The target was a GNAT family N-acetyltransferase from Lactobacillus. The site addressed by the binder was a mostly helical surface, bordered by a loop, that mixed exposed hydrophobic side chains with charged ones.

Target sequence: MERILSTVKKRQKNDFSKEIQVKHFNELSAREVFCLSRIRDDVFVAEQEITVPELDDQDLSAYHVFLLNEDQSNALAAARFFSEEGRFYIGRVAVQKTARHRGIASQLLVAIENYVLANNLTKELYLHAQASARDFYLASGYHDVGPVFMEAGIPHQMMAKSLA

Starting minibinder, 88 residues: GLEEGLEELQAHMDRIAATGLDLSPSVIVVLIGFEASRIIRRELREALKEAGVSKEQQKKIQKRVRDDLYKAMEEIMEAFEEIDKALQ

This is the structural model for those sequences.
């Protein structure tokens, strides 16, 4: 039993729920801040050519959800969530190209949802999805709110999910 | 230009200070370093476009500069972590 389960884990490591961390900015180490900034630059600036700062003022008051590699030298995935005008928003969802298609982005969303429920922060989450990512959020239980709009020269859709 | 970039960097530092967060020197250096890196790369991108550098070569140059800046920032961050320890 244990040898078989160990072999399955080694071949099928796709459950990262125990390794995903949620921290407010003031709890992040310098290494963690560095890793969060680098993955955003890799994904949004270098890959997608989006002209946004790696870190902005919202980050200083946000919660950050992230998965580091085994030696904790780099981030494999990251996102943030924060409160604005009575709503909680998810943003900056990024997964390193080499770590994609393993369900990590979905697990970041689940970690956020569990965290906000466990801490009685909200029962409804919002986000502005790039149009190209809308199907991912639909599959995660989010629904469209309002019309498509432009942000940073890219079409976006506001989406929301009610939590049980 | 450089003058605009320096004003942006000063504004960034002012916003960090205004948060009231108790941030260690190493975290502050990382925040400042990434803003400075963003400004440097923007100014480089504008200069390469003005000089007529091909889009393909612009990407190669920008990747190298980004990688070098991250390596330098990581080294500076680690040095400041030693300063954090000395302040304890």
């Amino acid at each position: 039993m244990e040898r078989i389960l160990s072999t399955v884990k080694k071949r099928q490591k796709n459950d990262f729920s125990k390794e995903i961390q949620v921290k407010h900015f003031n709890e992040l180490s310098a290494r963690e801040v560095f890793c969060l900034s680098r993955i955003r630059d890799d994904v949004f600036v270098a890959e997608q050519e989006i002209t946004v700062p790696e870190l902005d003022d919202q980050d200083l008051s946000a919660y950050h959800v992230f998965l580091l590699n085994e030696d904790q030298s780099n981030a494999l995935a990251a996102a943030r969530f924060f409160s604005e005008e009575g709503r909680f928003y998810i943003g900056r969802v990024a997964v390193q190209k080499t770590a994609r298609h393993r369900g990590i982005a979905s697990q970041l969303l689940v970690a956020i949802e569990n965290y906000v429920l466990a801490n009685n922060l909200t029962k409804e989450l919002y986000l502005h999805a790039q149009a190209s990512a809308r199907d991912f959020y639909l599959a995660s239980g989010y629904h469209d709110v309002g019309p498509v709009f432009m942000e940073a020269g890219i079409p976006h859709q506001m989406m929301a999910k009610s939590l049980a | 230009g450089l003058e605009e970039g320096l004003e942006e960097l000063q504004a960034h530092m002012d916003r960090i200070a205004a948060t009231g967060l108790d941030l260690s020197p190493s975290v502050i250096v990382v925040l400042i370093g990434f803003e400075a890196s963003r400004i440097i790369r923007r100014e480089l991108r504008e200069a390469l476009k003005e000089a007529g550098v091909s889009k393909e070569q612009q990407k190669k140059i920008q990747k190298r500069v980004r990688d070098d800046l991250y390596k330098a920032m990581e080294e500076i961050m680690e040095a400041f972590e030693e300063i954090d320890k000395a302040l304890q």

At the outset, the binder's second and third helices covered target F25, A30, V33 and F34, while its first helix and the following loop reached target L60. Salt bridges linked the binder to target R31, D41, E49, E54 and D57. Every structure and outcome here was computational, with each verdict resting on a model's assessment of the predicted interface and none on an assay. Each variant was built from, and compared with, the best design up to that point, called the parent sequence.

The first variant, L21->F/M77->P, came out far behind in the prediction. Binder F21 lost the leucine's contact with target L60. Binder P77 still lay against target A30, R31 and F34, but nearby binder E74 lost its salt bridge to target R31. Proline cannot donate a backbone hydrogen bond and may have disturbed the third helix, although the two substitutions were not separated.

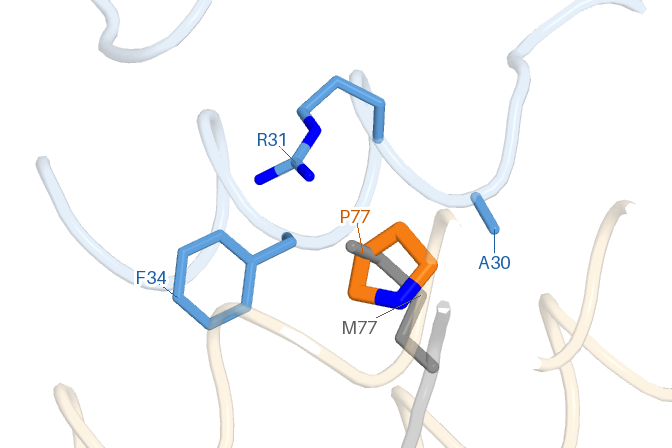
Binder M77->P beside target A30, R31 and F34, with the old side chain in gray, the new one in orange and target residues in blue. Throughout, dashed lines are the polar contacts of just the one model drawn; the text goes by what most predictions agree on, which may be fewer bonds.

The calculation disfavored Y70->W/M77->E. Binder W70 kept the hydrogen bond to target D41 and spread onto target F34 and S37. Binder E77 formed a salt bridge and a backbone hydrogen bond with target R31, but gave up methionine's contact with target F34. New polar bonds may have been poor compensation for nonpolar cover on that ring, or the larger tryptophan may have fitted badly.

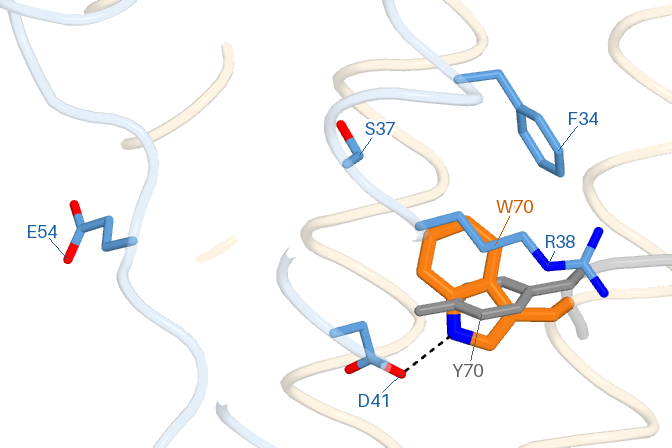
Binder Y70->W with target F34, S37, R38, D41 and E54.

V27->W/R66->H was predicted to diminish binding. The tryptophan added contacts with target S29 and V33, but binder L21, L23 and V30 each lost a hydrophobic contact, suggesting that its bulk displaced them. At binder position 66, a salt bridge to target D41 became a hydrogen bond from histidine, which is shorter and usually uncharged.

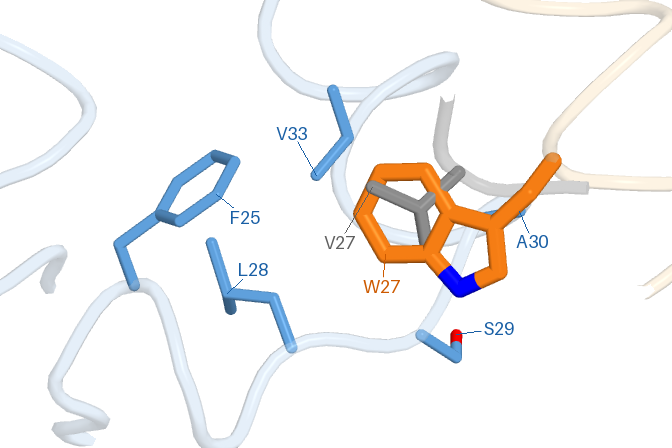
Binder V27->W with target F25, L28, S29, A30 and V33.

H12->Y/R38->L came out ahead in the prediction and became the parent sequence. Whereas binder H12 had made no lasting contact, Y12 rested against target L55 and hydrogen-bonded to its backbone. Binder position 38 shifted from target P53 to E54, and binder I16 and L31 gained contacts with target L60 and L55, respectively. Closer packing around the target loop plausibly helped, but neither substitution could take the credit alone.

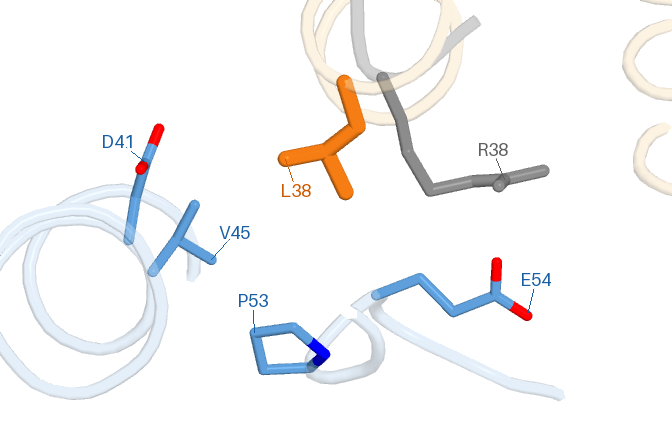
Binder R38->L with target D41, V45, P53 and E54.

E35->Q/E74->D/M77->Y fell behind this new parent sequence in the prediction. Binder Q35 removed a negative charge near target E54, which should have eased repulsion. However, the shorter binder D74 lost the salt bridge to target R31, and binder Y77, though hydrogen-bonded to that arginine, no longer covered target A30 and F34. These losses probably outweighed any relief.

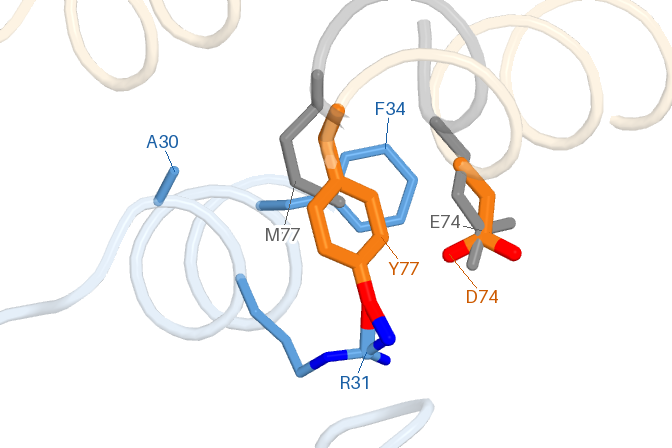
Binder M77->Y and E74->D with target A30, R31 and F34.

L21->A/V30->F/R66->Y was disfavored by the calculation. Binder A21 only grazed target L60, while binder F30 kept valine's contacts with target V33 and F34 and extended to S37. Binder Y66 hydrogen-bonded to target D42, but arginine's salt bridges to target D41 and D42 were gone. Removing a positive charge from that acidic pair was one likely cost, and crowding at position 30 was another possibility.

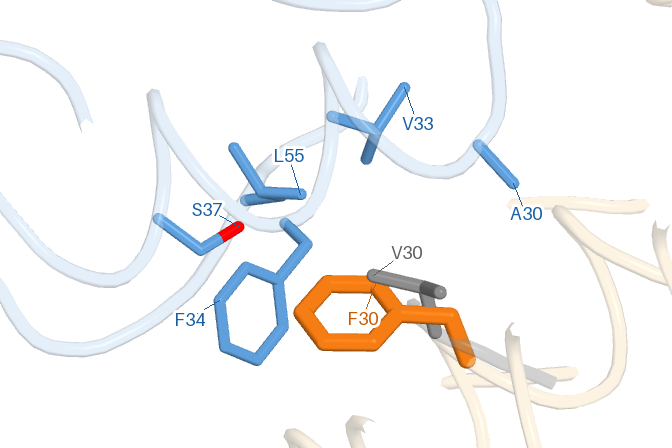
Binder V30->F with target A30, V33, F34, S37 and L55.

Y12->W/L21->K/V30->H was predicted to diminish binding sharply. Binder W12 touched target L55, D56 and L60 but lacked tyrosine's backbone hydrogen bond, and binder K21 let go of target L60. Binder H30 gained a hydrogen bond to target S37 while placing a polar ring against target V33 and F34. Binder I16 and L31 also lost their contacts with target L60 and L55, so poorer hydrophobic packing may have accounted for the drop.

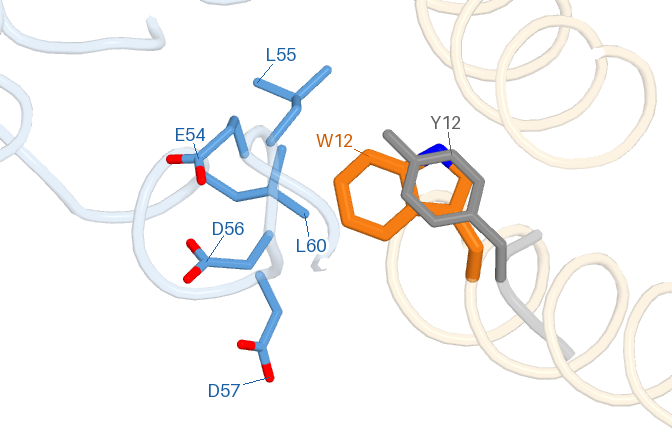
Binder Y12->W with target E54, L55, D56, D57 and L60.

With L21->P/E35->K/E56->K, the prediction was essentially unchanged, and the parent sequence was kept. Binder K35 turned a repulsion with target E54 into a salt bridge, but binder R15 lost its own bridge to that residue, so one pairing may simply have replaced another. Binder K56 stayed clear of the target. Binder P21 no longer met target L60, which suggested that this contact was dispensable.

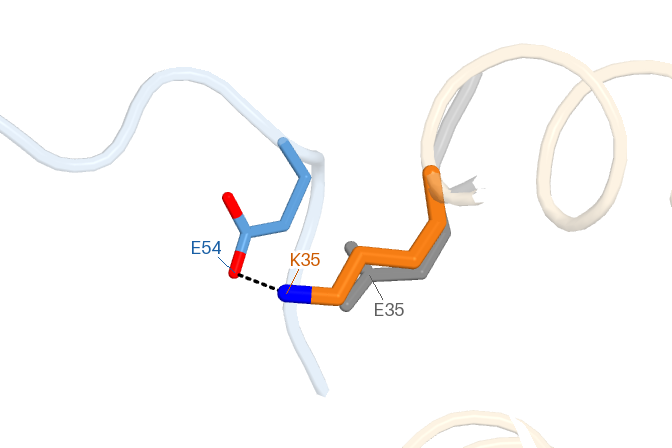
Binder E35->K with target E54.

L21->Q/E46->K/E78->K came out about level in the prediction and was not carried forward. Binder Q21 stayed against target L60 and added a hydrogen bond to its backbone, while binder K46 did not engage the target. Binder K78 replaced a salt bridge to target R31 with a positive charge beside it. Either gain and loss cancelled, or neither mattered much.

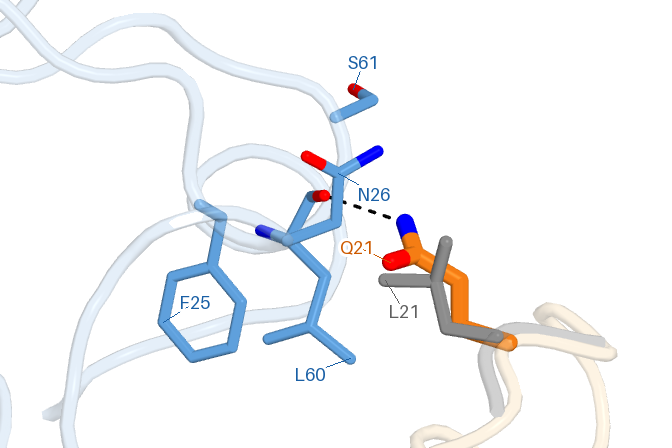
Binder L21->Q with target F25, N26, L60 and S61.

The calculation was largely indifferent to Y12->V/Y70->T/E81->Q, so the parent sequence stood. Binder V12 lost the hydrogen bond to target L55, and binder T70 lost the one to target D41 while still touching target F34 and R38. Binder Q81 only brushed target A30 and R31. The contacts did not explain why these losses cost so little, but neither tyrosine appeared essential.

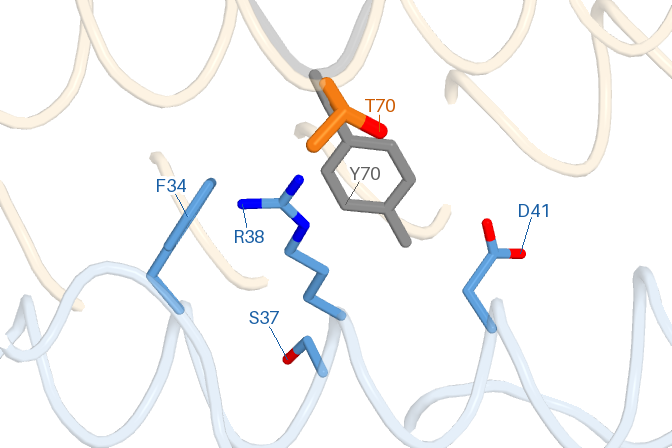
Binder Y70->T with target F34, S37, R38 and D41.

L23->A/F34->V/R41->Q left predicted binding about the same and was set aside. Binder A23 no longer reached target F25, and binder V34 kept target S37 but lost D41, E54 and L55. Binder Q41 held target D41 through a hydrogen bond instead of a salt bridge. Neighbors may have compensated, since binder L21 picked up target F25 and binder L38 picked up target D41.

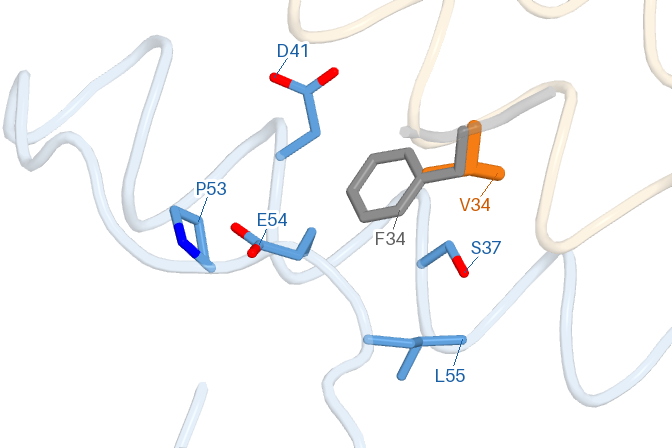
Binder F34->V with target S37, D41, P53, E54 and L55.

S26->E/E74->A came out behind in the prediction. Binder position 26 made only glancing contact with target A30 before and after. Binder A74, however, lost both the packing and the salt bridge that glutamate had made with target R31, and the bridge from binder E78 disappeared too. Leaving that arginine without these acidic partners was the likeliest cause, in keeping with the earlier variant containing E74->D.

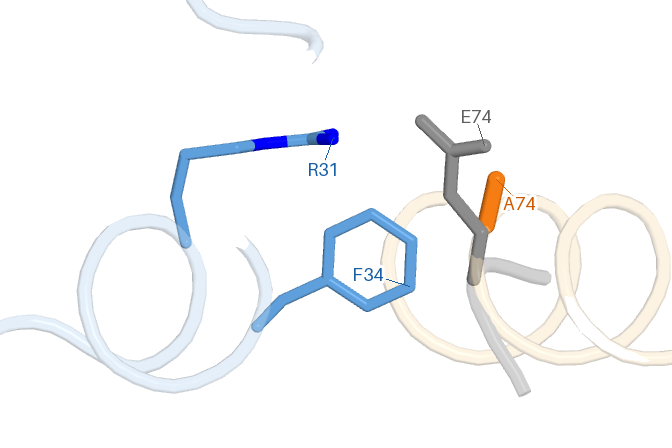
Binder E74->A with target R31 and F34.

The calculation disfavored F34->L/K59->Q/E74->P. Binder L34 touched target F34 and S37 but no longer reached target D41, E54 or L55. Binder position 59 remained at the fringe of target E49. Binder P74 removed the salt bridge to target R31 and put a proline inside a helix, either of which could have added to any cost at position 34.

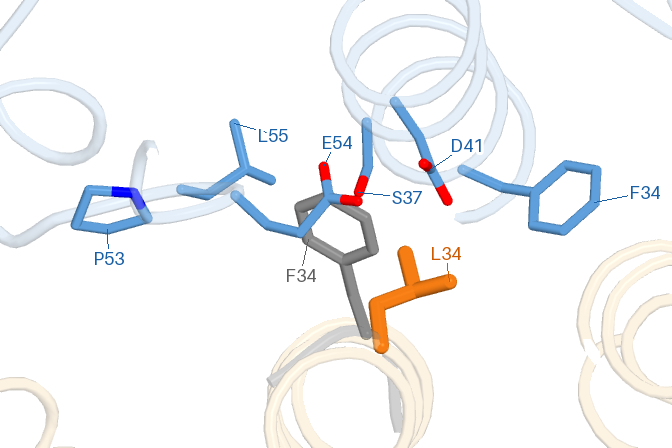
Binder F34->L with target F34, S37, D41, P53, E54 and L55.

T19->L/K63->D/M73->I was predicted to boost binding, and all three substitutions entered the parent sequence. Binder L19 kept threonine's contact with target L60 and extended to target D57. Binder I73 sat against target F34 as methionine had, while position 63 stayed out of contact. Binder F34 also gained contacts with target F34 and R38. Better nonpolar cover of target L60 and F34 was a reasonable explanation, though the individual contributions were unresolved.

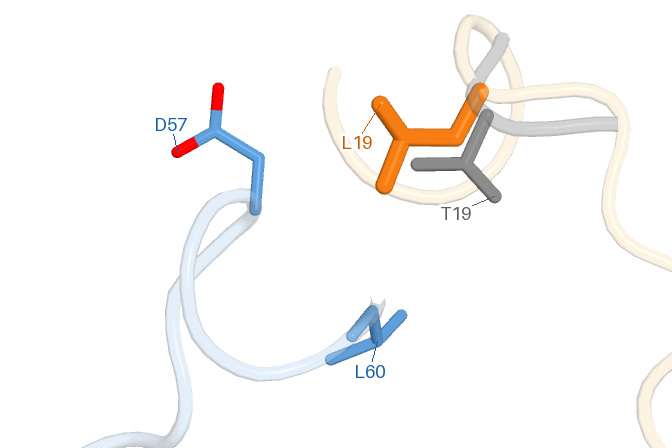
Binder T19->L with target D57 and L60.

V30->M/F34->L trailed the updated parent sequence in the prediction. Binder M30 added a contact with target A30, but binder L34 lost target F34 and R38, keeping only S37. Binder Y12 and L31 also lost their links to target L55. Because valine had been tolerated at binder position 34, smaller size alone was an unconvincing explanation. Leucine's shape or the longer side chain at position 30 may have unsettled the fit.

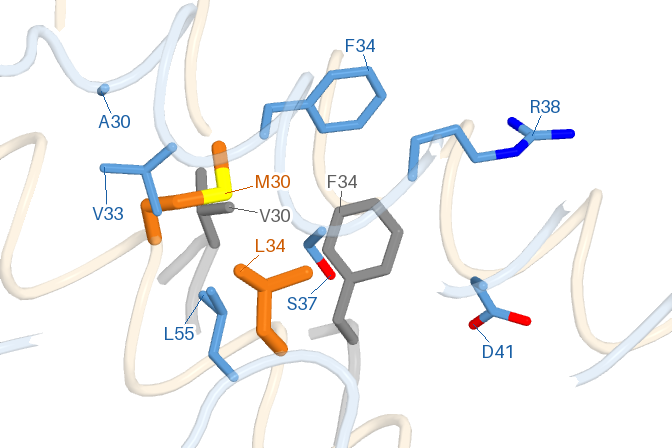
Binder F34->L and V30->M with target A30, V33, F34, S37, R38, D41 and L55.

R15->Y/I73->M was predicted to diminish binding. Binder R15 had no persistent contact in this parent sequence, whereas Y15 lay against target D57 and hydrogen-bonded to its backbone. The restored binder M73 still touched target F34. Meanwhile, binder I16 lost target L60 and binder V27 lost target V33. The tyrosine may have shifted nearby packing, or isoleucine may have suited position 73 better.

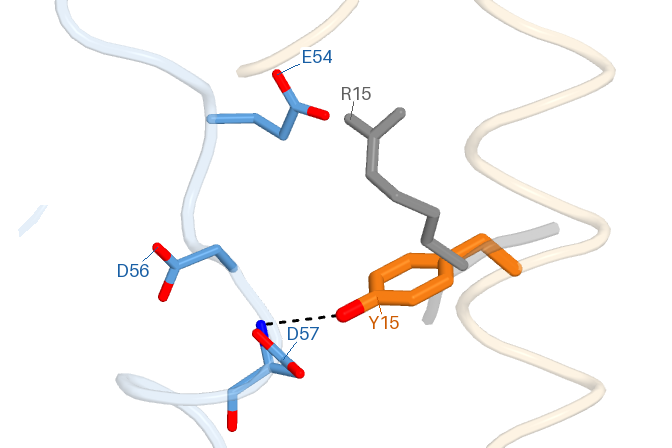
Binder R15->Y with target E54, D56 and D57.

The best design overall therefore carried H12->Y/T19->L/R38->L/K63->D/M73->I. It came out ahead of the starting design in the prediction, and its interface was modelled with confidence.

Final sequence: GLEEGLEELQAYMDRIAALGLDLSPSVIVVLIGFEASLIIRRELREALKEAGVSKEQQKKIQDRVRDDLYKAIEEIMEAFEEIDKALQ

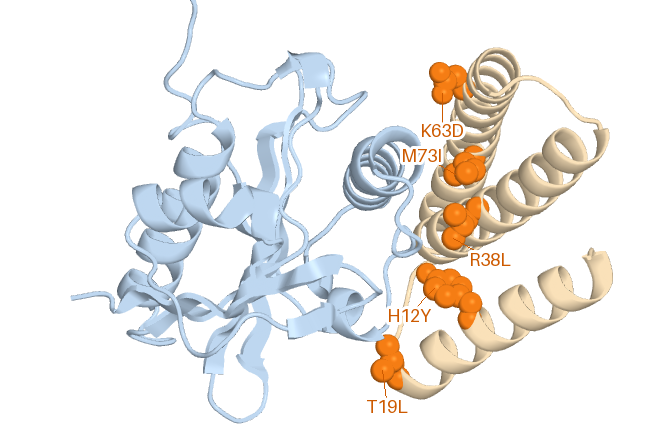
The final complex, with the target in pale blue, the binder in pale orange and side chains that differ from the start as orange spheres.

Taken together, the predictions favored a binder that covered two hydrophobic areas and paired the charges beside them, although every variant combined substitutions and so each preference was an inference. Target F25, A30, V33 and F34 were best served by compact valines at binder positions 27 and 30, with nonpolar binder F34, I73 and M77 alongside. Around target P53, L55 and L60, the favored set included binder Y12, I16, L19, L31 and L38. Target R31 called for a glutamate at binder position 74, and target D41 and D42 for an arginine at binder position 66. Binder positions 12, 21, 23, 34, 35, 41, 70, 78 and 81 each tolerated at least one replacement, so their contacts seemed more negotiable.

The predictions argued against larger residues at binder positions 27 and 30, shortening E74, removing the charge of R66, replacing M77 with a charged or polar aromatic side chain, and placing proline in the third helix. An added hydrogen bond or salt bridge did not bring a predicted gain when it came at the expense of nonpolar cover on target F34.